Designing a minibinder for a xylan-binding domain

The target is a protein from Hyphomicrobiales that contains a xylan-binding carbohydrate-binding module. Its site is built largely from loops, with aromatic residues (F72, F73, W113, Y157) among charged ones (R70, D76, R115, D116). All structures and binding effects described here are computed predictions, not measurements.

Target sequence: MKTFLSIAATAAFAAIQLSGATADTAGTRVTVQIAGEAYEGQPEFEVRFGGQVIGRGELTAGIDTVSEGRLFFSPDPDKYLETFEFMVSDKDFQRNAALTVHLMNDRFKEEAWGRDRNIFIRSITVNGKKVFSRNLQLETDAKPEKVDYQAGLLPVYRQNQRAVAQPPAGGWPSPDGRTSRLTVQPHIPAAGG

The starting binder, a 63-residue minibinder with three helices: MTKEEEYLEVIIETLEFMIKNGLEEEIPFYLKYVKANPKDPEKLKQGFKDFKNEFKSRKRRRK

Co-folded model of the target and the binder:
Amino acid sequence: MKTFLSIAATAAFAAIQLSGATADTAGTRVTVQIAGEAYEGQPEFEVRFGGQVIGRGELTAGIDTVSEGRLFFSPDPDKYLETFEFMVSDKDFQRNAALTVHLMNDRFKEEAWGRDRNIFIRSITVNGKKVFSRNLQLETDAKPEKVDYQAGLLPVYRQNQRAVAQPPAGGWPSPDGRTSRLTVQPHIPAAGG
Amino acid sequence: MTKEEEYLEVIIETLEFMIKNGLEEEIPFYLKYVKANPKDPEKLKQGFKDFKNEFKSRKRRRK
């Protein structure tokens, strides 16, 4: 299953291109650049758009905290970055809502430090508007948290924490890049291309 | 203090912190990190800062 997540992300992108003009094929593209720390399995995450679940992912190559150590002591932390893409239907697009990413399956060794499942966010992108880690917020139980970056990434350690990408001024861009008005058409049919 | 002295000092300080806190299992991973960052005290200082911040925040990781 681990390699299938990377294949599934590619397949989701390819399936959207192949499926044509369904509502899901002409929607908003959300991209998450993310690294993981693994312990007894890989971390899994959920992405929400204004509270609506738009997708889930499982890291396939997160650093194994038992055999490889912590991400912040990796000689090359960027080698653990993975990219996930989610297509969001027009009905689920929310111009002025935040994107959130949170850990689904936290696990840690009680008697040891540093043997954990964790996720680390490099960026969240909505229709080409990228929010880098330094511009993401961290919340615990809907309260802002202090951010202590590791290897230039935003750590999310617990299931009650989430990384938050706030929309830019004027809101997220529409699927065709227009941000100043509602799209006259809900989407440009992908089946036409 | 010279760059070389700074470099050695941060390595020693990091190892002492690990030993004092019972984190000897991290030493092999730390040494790989040191080898990947030869004569770069600023990179090693950042790694130590990240390590200390994570260790200090452990009690807030639990629900």

Each round makes one or more replacements in the binder and is compared with the running best, initially this design.

1. Does A to L at position 36 weaken the interaction? Yes, it is predicted to. This helix 2 residue rests against target P75 before and after, and binder Y33 gains a contact with target S74. The contacts do not explain the decline, and the starting design stays.

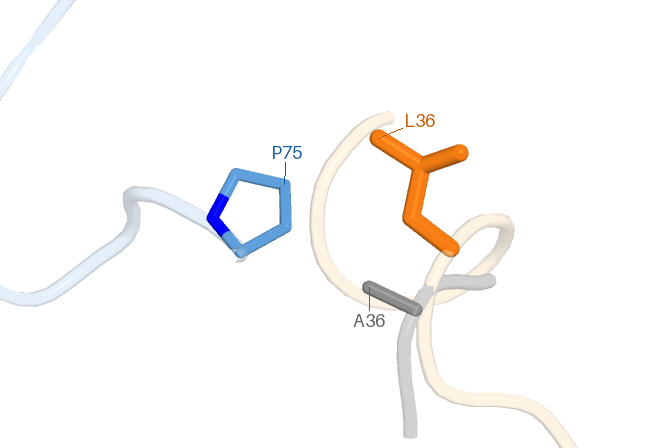
A to L at position 36 beside target P75, with the old side chain gray, the new one orange and target residues blue. Each close-up shows one of several predicted models, with close polar atoms joined by dashes; the text follows the consensus of the predictions, so the two can differ.

2. What is the expected outcome of Y to K at position 30, E to D at position 54 and R to E at position 62? Probably improved binding, and this becomes the running best. In helix 2, binder K30 still lies against target F73 and adds a hydrogen bond to its backbone. In helix 3, the shorter D54 keeps the salt bridge to target R70, the packing on F72 and the hydrogen bond to Y157, but lets go of W113 and Q150. Position 62, in the tail, leaves target F108 and only grazes R158. The binder shifts, bringing its E26 and F29 onto target F73. No single replacement can take the credit.

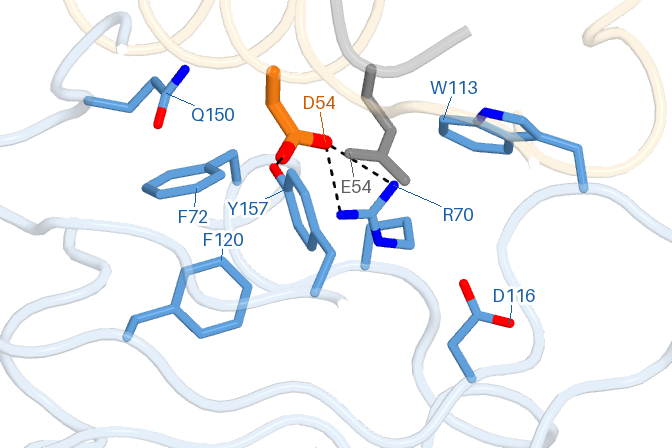
E to D at position 54, with target R70, F72, W113, Q150 and Y157.

3. How do E to Y at position 26 and Y to P at position 33 affect binding? Very unfavourably in the prediction, so the running best stands. Binder E26 had paired with target R115, while binder Y33 had hydrogen-bonded to target Y80 and the E68 backbone. The variant cannot be placed reliably. Losing these anchors is a plausible cause, as is proline's tendency to disrupt a helix.

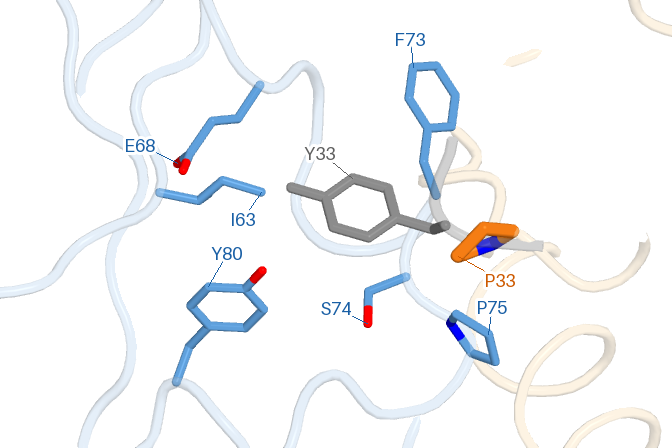
Y to P at position 33, laid onto the earlier pose, with target E68, F73, S74 and Y80.

4. Do M to E at position 18, R to K at position 60 and R to M at position 61 improve binding? No, predicted binding is much worse, and they are dropped. Binder M18, in helix 1, had touched target F73, but E18 finds no stable partner. Binder E26 and F29 also leave that ring, and K30 loses its backbone bond. In the tail, position 60 has no lasting contact either way, while M61 adds target Y157 and Q161 to its R158 contact. A charge beside the hydrophobic F73 may cost more than the tail gains.

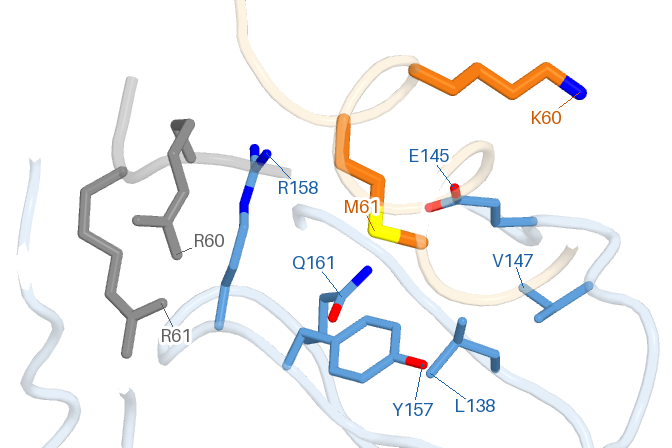
R to M at position 61 and R to K at position 60, with the old binder laid onto the new pose near target Y157, R158 and Q161.

5. Do S to Q at position 57 and R to Y at position 58 weaken the interaction? No, it is predicted to tighten, giving a new running best. Just past helix 3, binder R58 had paired with target D116 but sat close to the like-charged R70. Binder Y58 hydrogen-bonds to target D116 and nestles against R70, W113, G114 and Y157. Binder Q57 trades a hydrogen bond to target Q150 for packing on Y157. Relieving repulsion while adding an aromatic surface plausibly helps, though the two replacements are not tested apart.

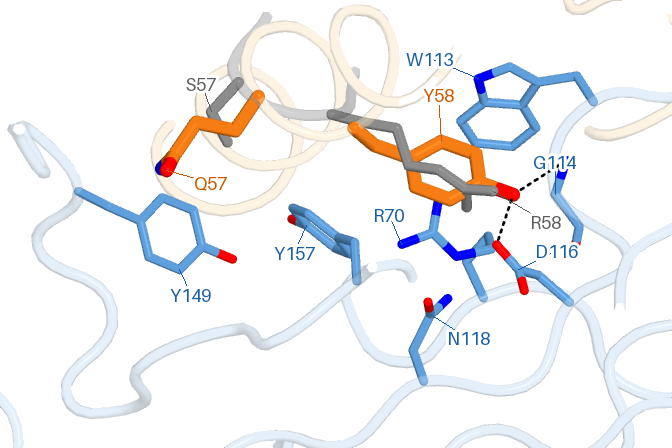
R to Y at position 58 and S to Q at position 57, with target R70, W113, G114, D116 and Y157.

6. What is the expected outcome of E to A at position 26, F to I at position 51 and D to K at position 54? Probably much diminished binding, so none is kept. No dependable pose emerges. The replacements remove the acids that paired with target R115 and R70, as well as a helix 3 ring that touched target F73. Binder K54 would also set a positive charge against target R70, a likely source of repulsion.

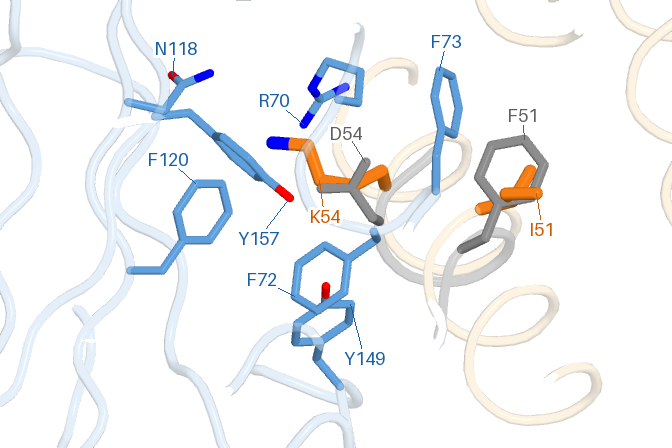
D to K at position 54 and F to I at position 51, laid onto the earlier pose, with target R70, F72, F73 and Y157.

7. How do F to L at position 51 and F to H at position 55 affect binding? Unfavourably: predicted binding suffers, and the running best holds. Binder L51 still reaches target F73, but H55 loses the contact that F55 made with target W113. Smaller or more polar side chains in helix 3 may cover these rings less well.

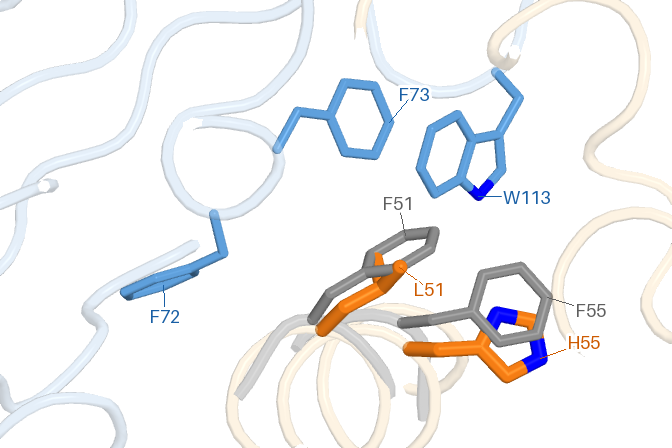
F to L at position 51 and F to H at position 55, with target F72, F73 and W113.

8. Do E to Q at position 26, F to W at position 29 and Y to F at position 33 improve binding? No, the model makes it far worse, and all are discarded. Binder Q26 gains a hydrogen bond to the target W113 backbone but loses the salt bridge to R115. Binder W29 covers target S67, E68, G69 and F73, as F29 did. Binder F33 lacks the hydroxyl needed to bond to the target E68 backbone, and K30's backbone bond goes too. These lost polar links may outweigh the new one.

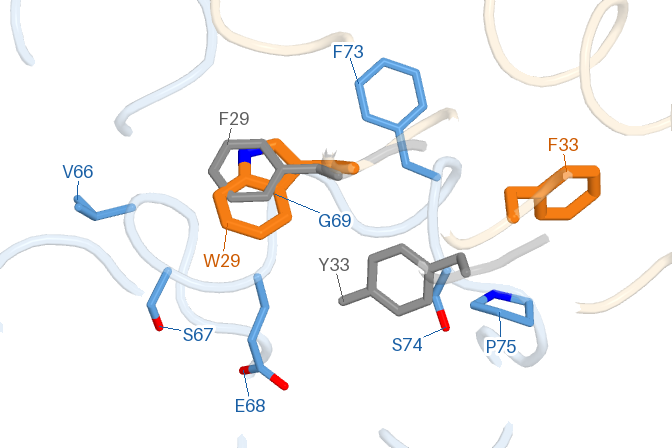
F to W at position 29 and Y to F at position 33, with target S67, E68, G69, F73 and S74.

9. Does D to N at position 50 weaken the interaction? No, the prediction is tighter binding, and N50 joins the running best. In helix 3, binder D50 had touched target F72 and A151. The new side chain lies against target Q150 and A151 and hydrogen-bonds to the A151 backbone. A neutral amide can donate a hydrogen bond where a carboxylate cannot, which may explain the gain, even though binder R61 loses its salt bridge to target D116.

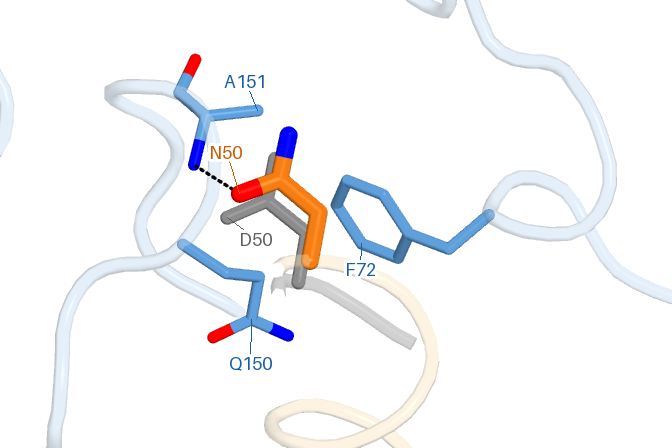
D to N at position 50, with target F72, Q150 and A151.

10. What is the expected outcome of F to L at position 51 alone? Probably diminished binding, so F51 stays. Both side chains touch target F73, but binder K43 now slips off target P75, and binder N50 off target Q150. The larger, flat ring may fit better and help hold its neighbours in place.

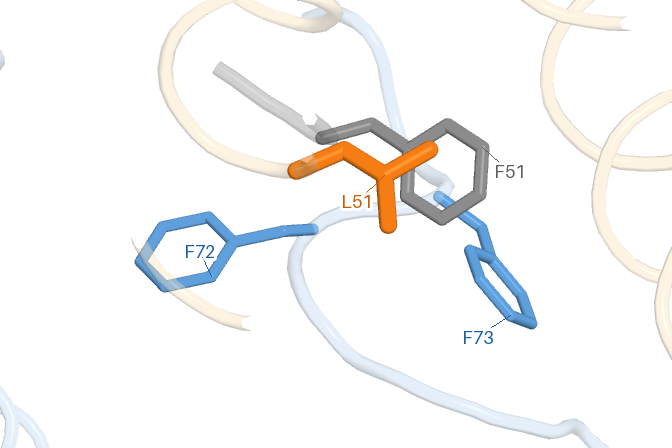
F to L at position 51, with target F72 and F73.

11. How do F to L at position 51 and F to H at position 55 affect binding now that N50 is present? Unfavourably again in the prediction, and the pair is set aside. Binder L51 keeps target F73, while H55 only brushes target W113. Binder R61 gains links to target D116, Y157 and R158 without rescuing the design. Since L51 alone is already predicted to hurt, the share due to H55 is uncertain.

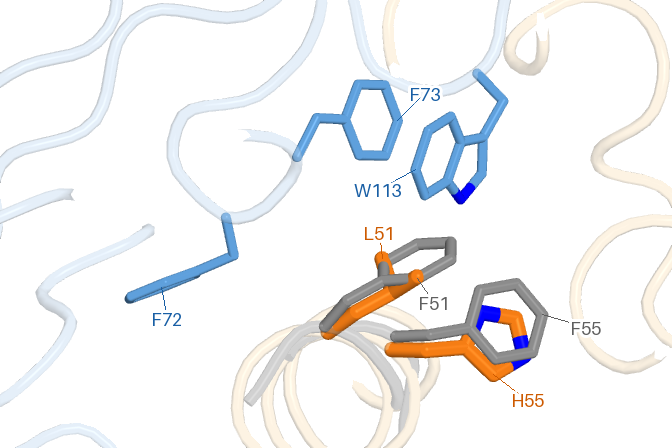
F to L at position 51 and F to H at position 55, with target F72, F73 and W113.

12. Do F to H at position 29 and D to S at position 54 improve binding? No, computed binding falls steeply, and neither is carried forward. Binder H29 keeps the contacts of F29 and adds a hydrogen bond to the target V66 backbone. Binder S54 still touches target F72 but loses the R70 salt bridge and the Y157 hydrogen bond, making it the likelier cause.

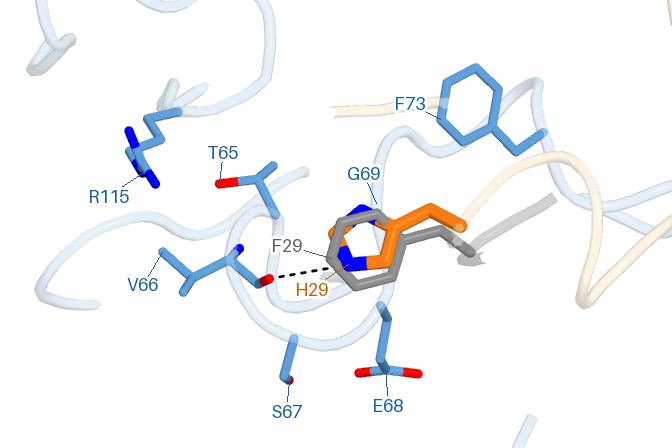
F to H at position 29, with target V66, S67, E68, G69 and F73.

13. Do F to E at position 29 and A to M at position 36 weaken the interaction? Yes, severely in the prediction, leaving the running best unchanged. The variant has no trustworthy placement. Binder A36 had only skimmed target K79, whereas F29 had covered target S67, E68, G69 and F73. An acid at position 29 would remove that ring and could repel target E68, though M36 may also contribute.

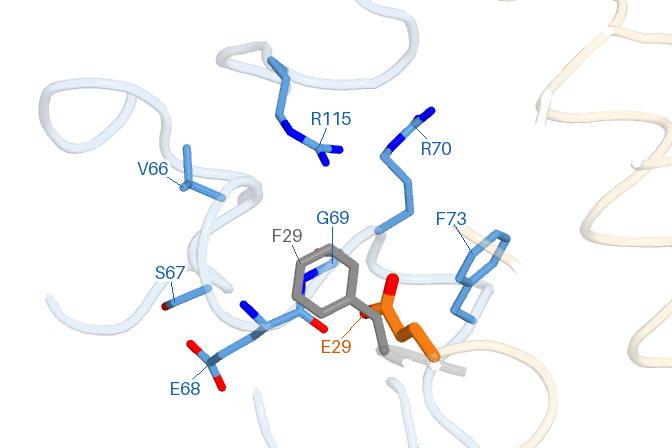
F to E at position 29, with target S67, E68, G69 and F73.

14. What is the expected outcome of L to N at position 23, N to D at position 50 and E to K at position 62? Probably much weaker binding, so these are not adopted. Binder D50 returns to target F72 and gives up the A151 backbone bond, undoing round 9. In helix 2, binder N23 still meets target W113, but its polar amide may suit that ring less than leucine does. Position 62 goes from no lasting contact to a faint one with target R158.

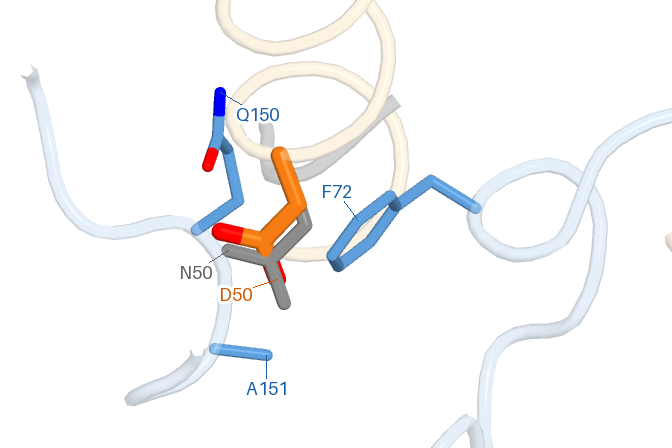
N to D at position 50, with target F72, Q150 and A151.

15. How do N to A at position 53 and D to S at position 54 affect binding? Very unfavourably, the model predicts, and the running best remains. In helix 3, position 53 moves from target Q150 to Y149, and binder Q57 loses its hold on target D148. Binder S54 retains target F72 and the Y157 hydrogen bond but cannot form a salt bridge with R70, again pointing to the missing charge.

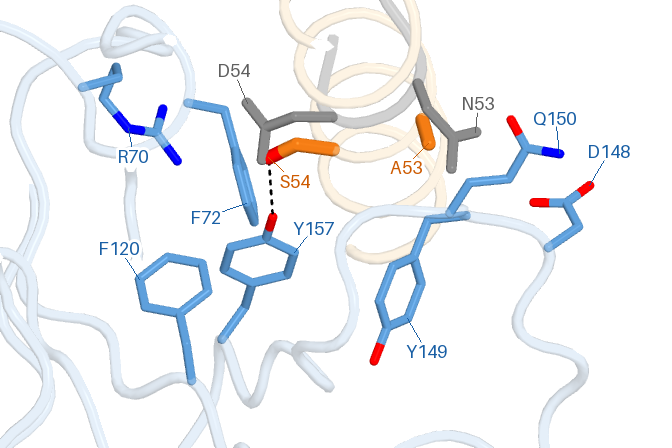
D to S at position 54 and N to A at position 53, with target R70, F72, Y149, Q150 and Y157.

16. Do L to N at position 23 and D to S at position 54 improve binding? No, it is predicted to be far worse, and both are rejected. The model finds no convincing arrangement for the complex. Binder L23 had supplied hydrophobic contact with target W113, and D54 the charge partner for target R70. Disturbing both may leave too little to hold the binder in position.

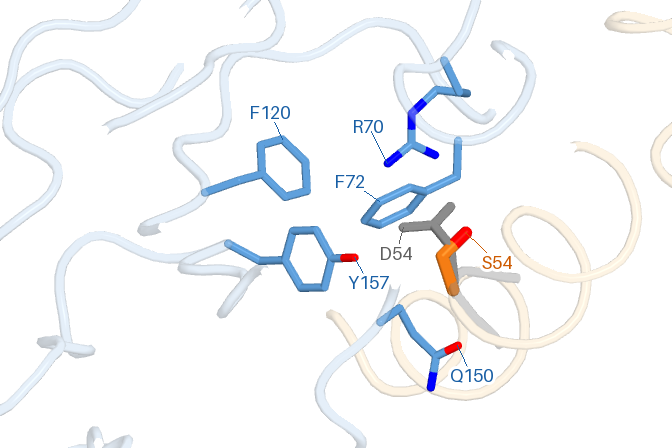
D to S at position 54, with target R70, F72 and Y157.

17. Does D to S at position 54 alone weaken the interaction? Yes, the predicted loss is large, so D54 stays. Serine preserves the packing on target F72 and the hydrogen bond to Y157, but the R70 salt bridge disappears. Binder K43 also loses target P75 and D76. This replacement could by itself account for the declines in rounds 12, 15 and 16, and it suggests that the negative charge is what matters.

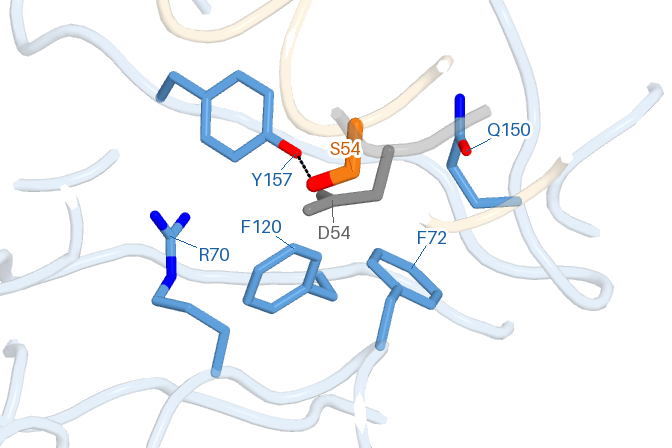
D to S at position 54, with target R70, F72, Q150 and Y157.

The overall best is the design from round 9, which carries K30, D54 and E62 from round 2, Q57 and Y58 from round 5, and N50. It is predicted to bind far better than the start, with a confidently modelled interface.

Final sequence: MTKEEEYLEVIIETLEFMIKNGLEEEIPFKLKYVKANPKDPEKLKQGFKNFKNDFKQYKRREK

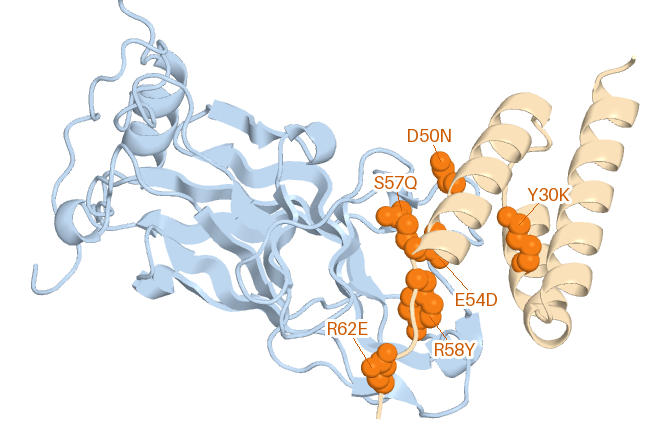
The final complex, with the target pale blue, the binder pale orange and the side chains that differ from the start as orange spheres.

What does this target want from a binder? The clearest evidence comes from single replacements in helix 3. There the predictions favor an acid at position 54 facing target R70, phenylalanine over leucine at 51 against target F73, and a neutral amide at 50 bonding to the target A151 backbone.

Evidence from combined replacements is less direct. It favors hydrophobic side chains against the target's rings, with binder M18 and F29 on target F73 and binder L23 and F55 on target W113. Around these, it favors an acid at 26 for target R115, lysine at 30 and tyrosine at 33 for bonds to the target backbone, and glutamine at 57 beside a tyrosine at 58 that reaches target D116.

The predictions argue against removing either acid, placing positive charge near target R70, making the hydrophobic positions polar, or putting proline or extra bulk into helix 2 at positions 33 and 36, respectively. An added hydrogen bond is not enough by itself, since variants that gain one while losing a salt bridge are still predicted to bind much worse.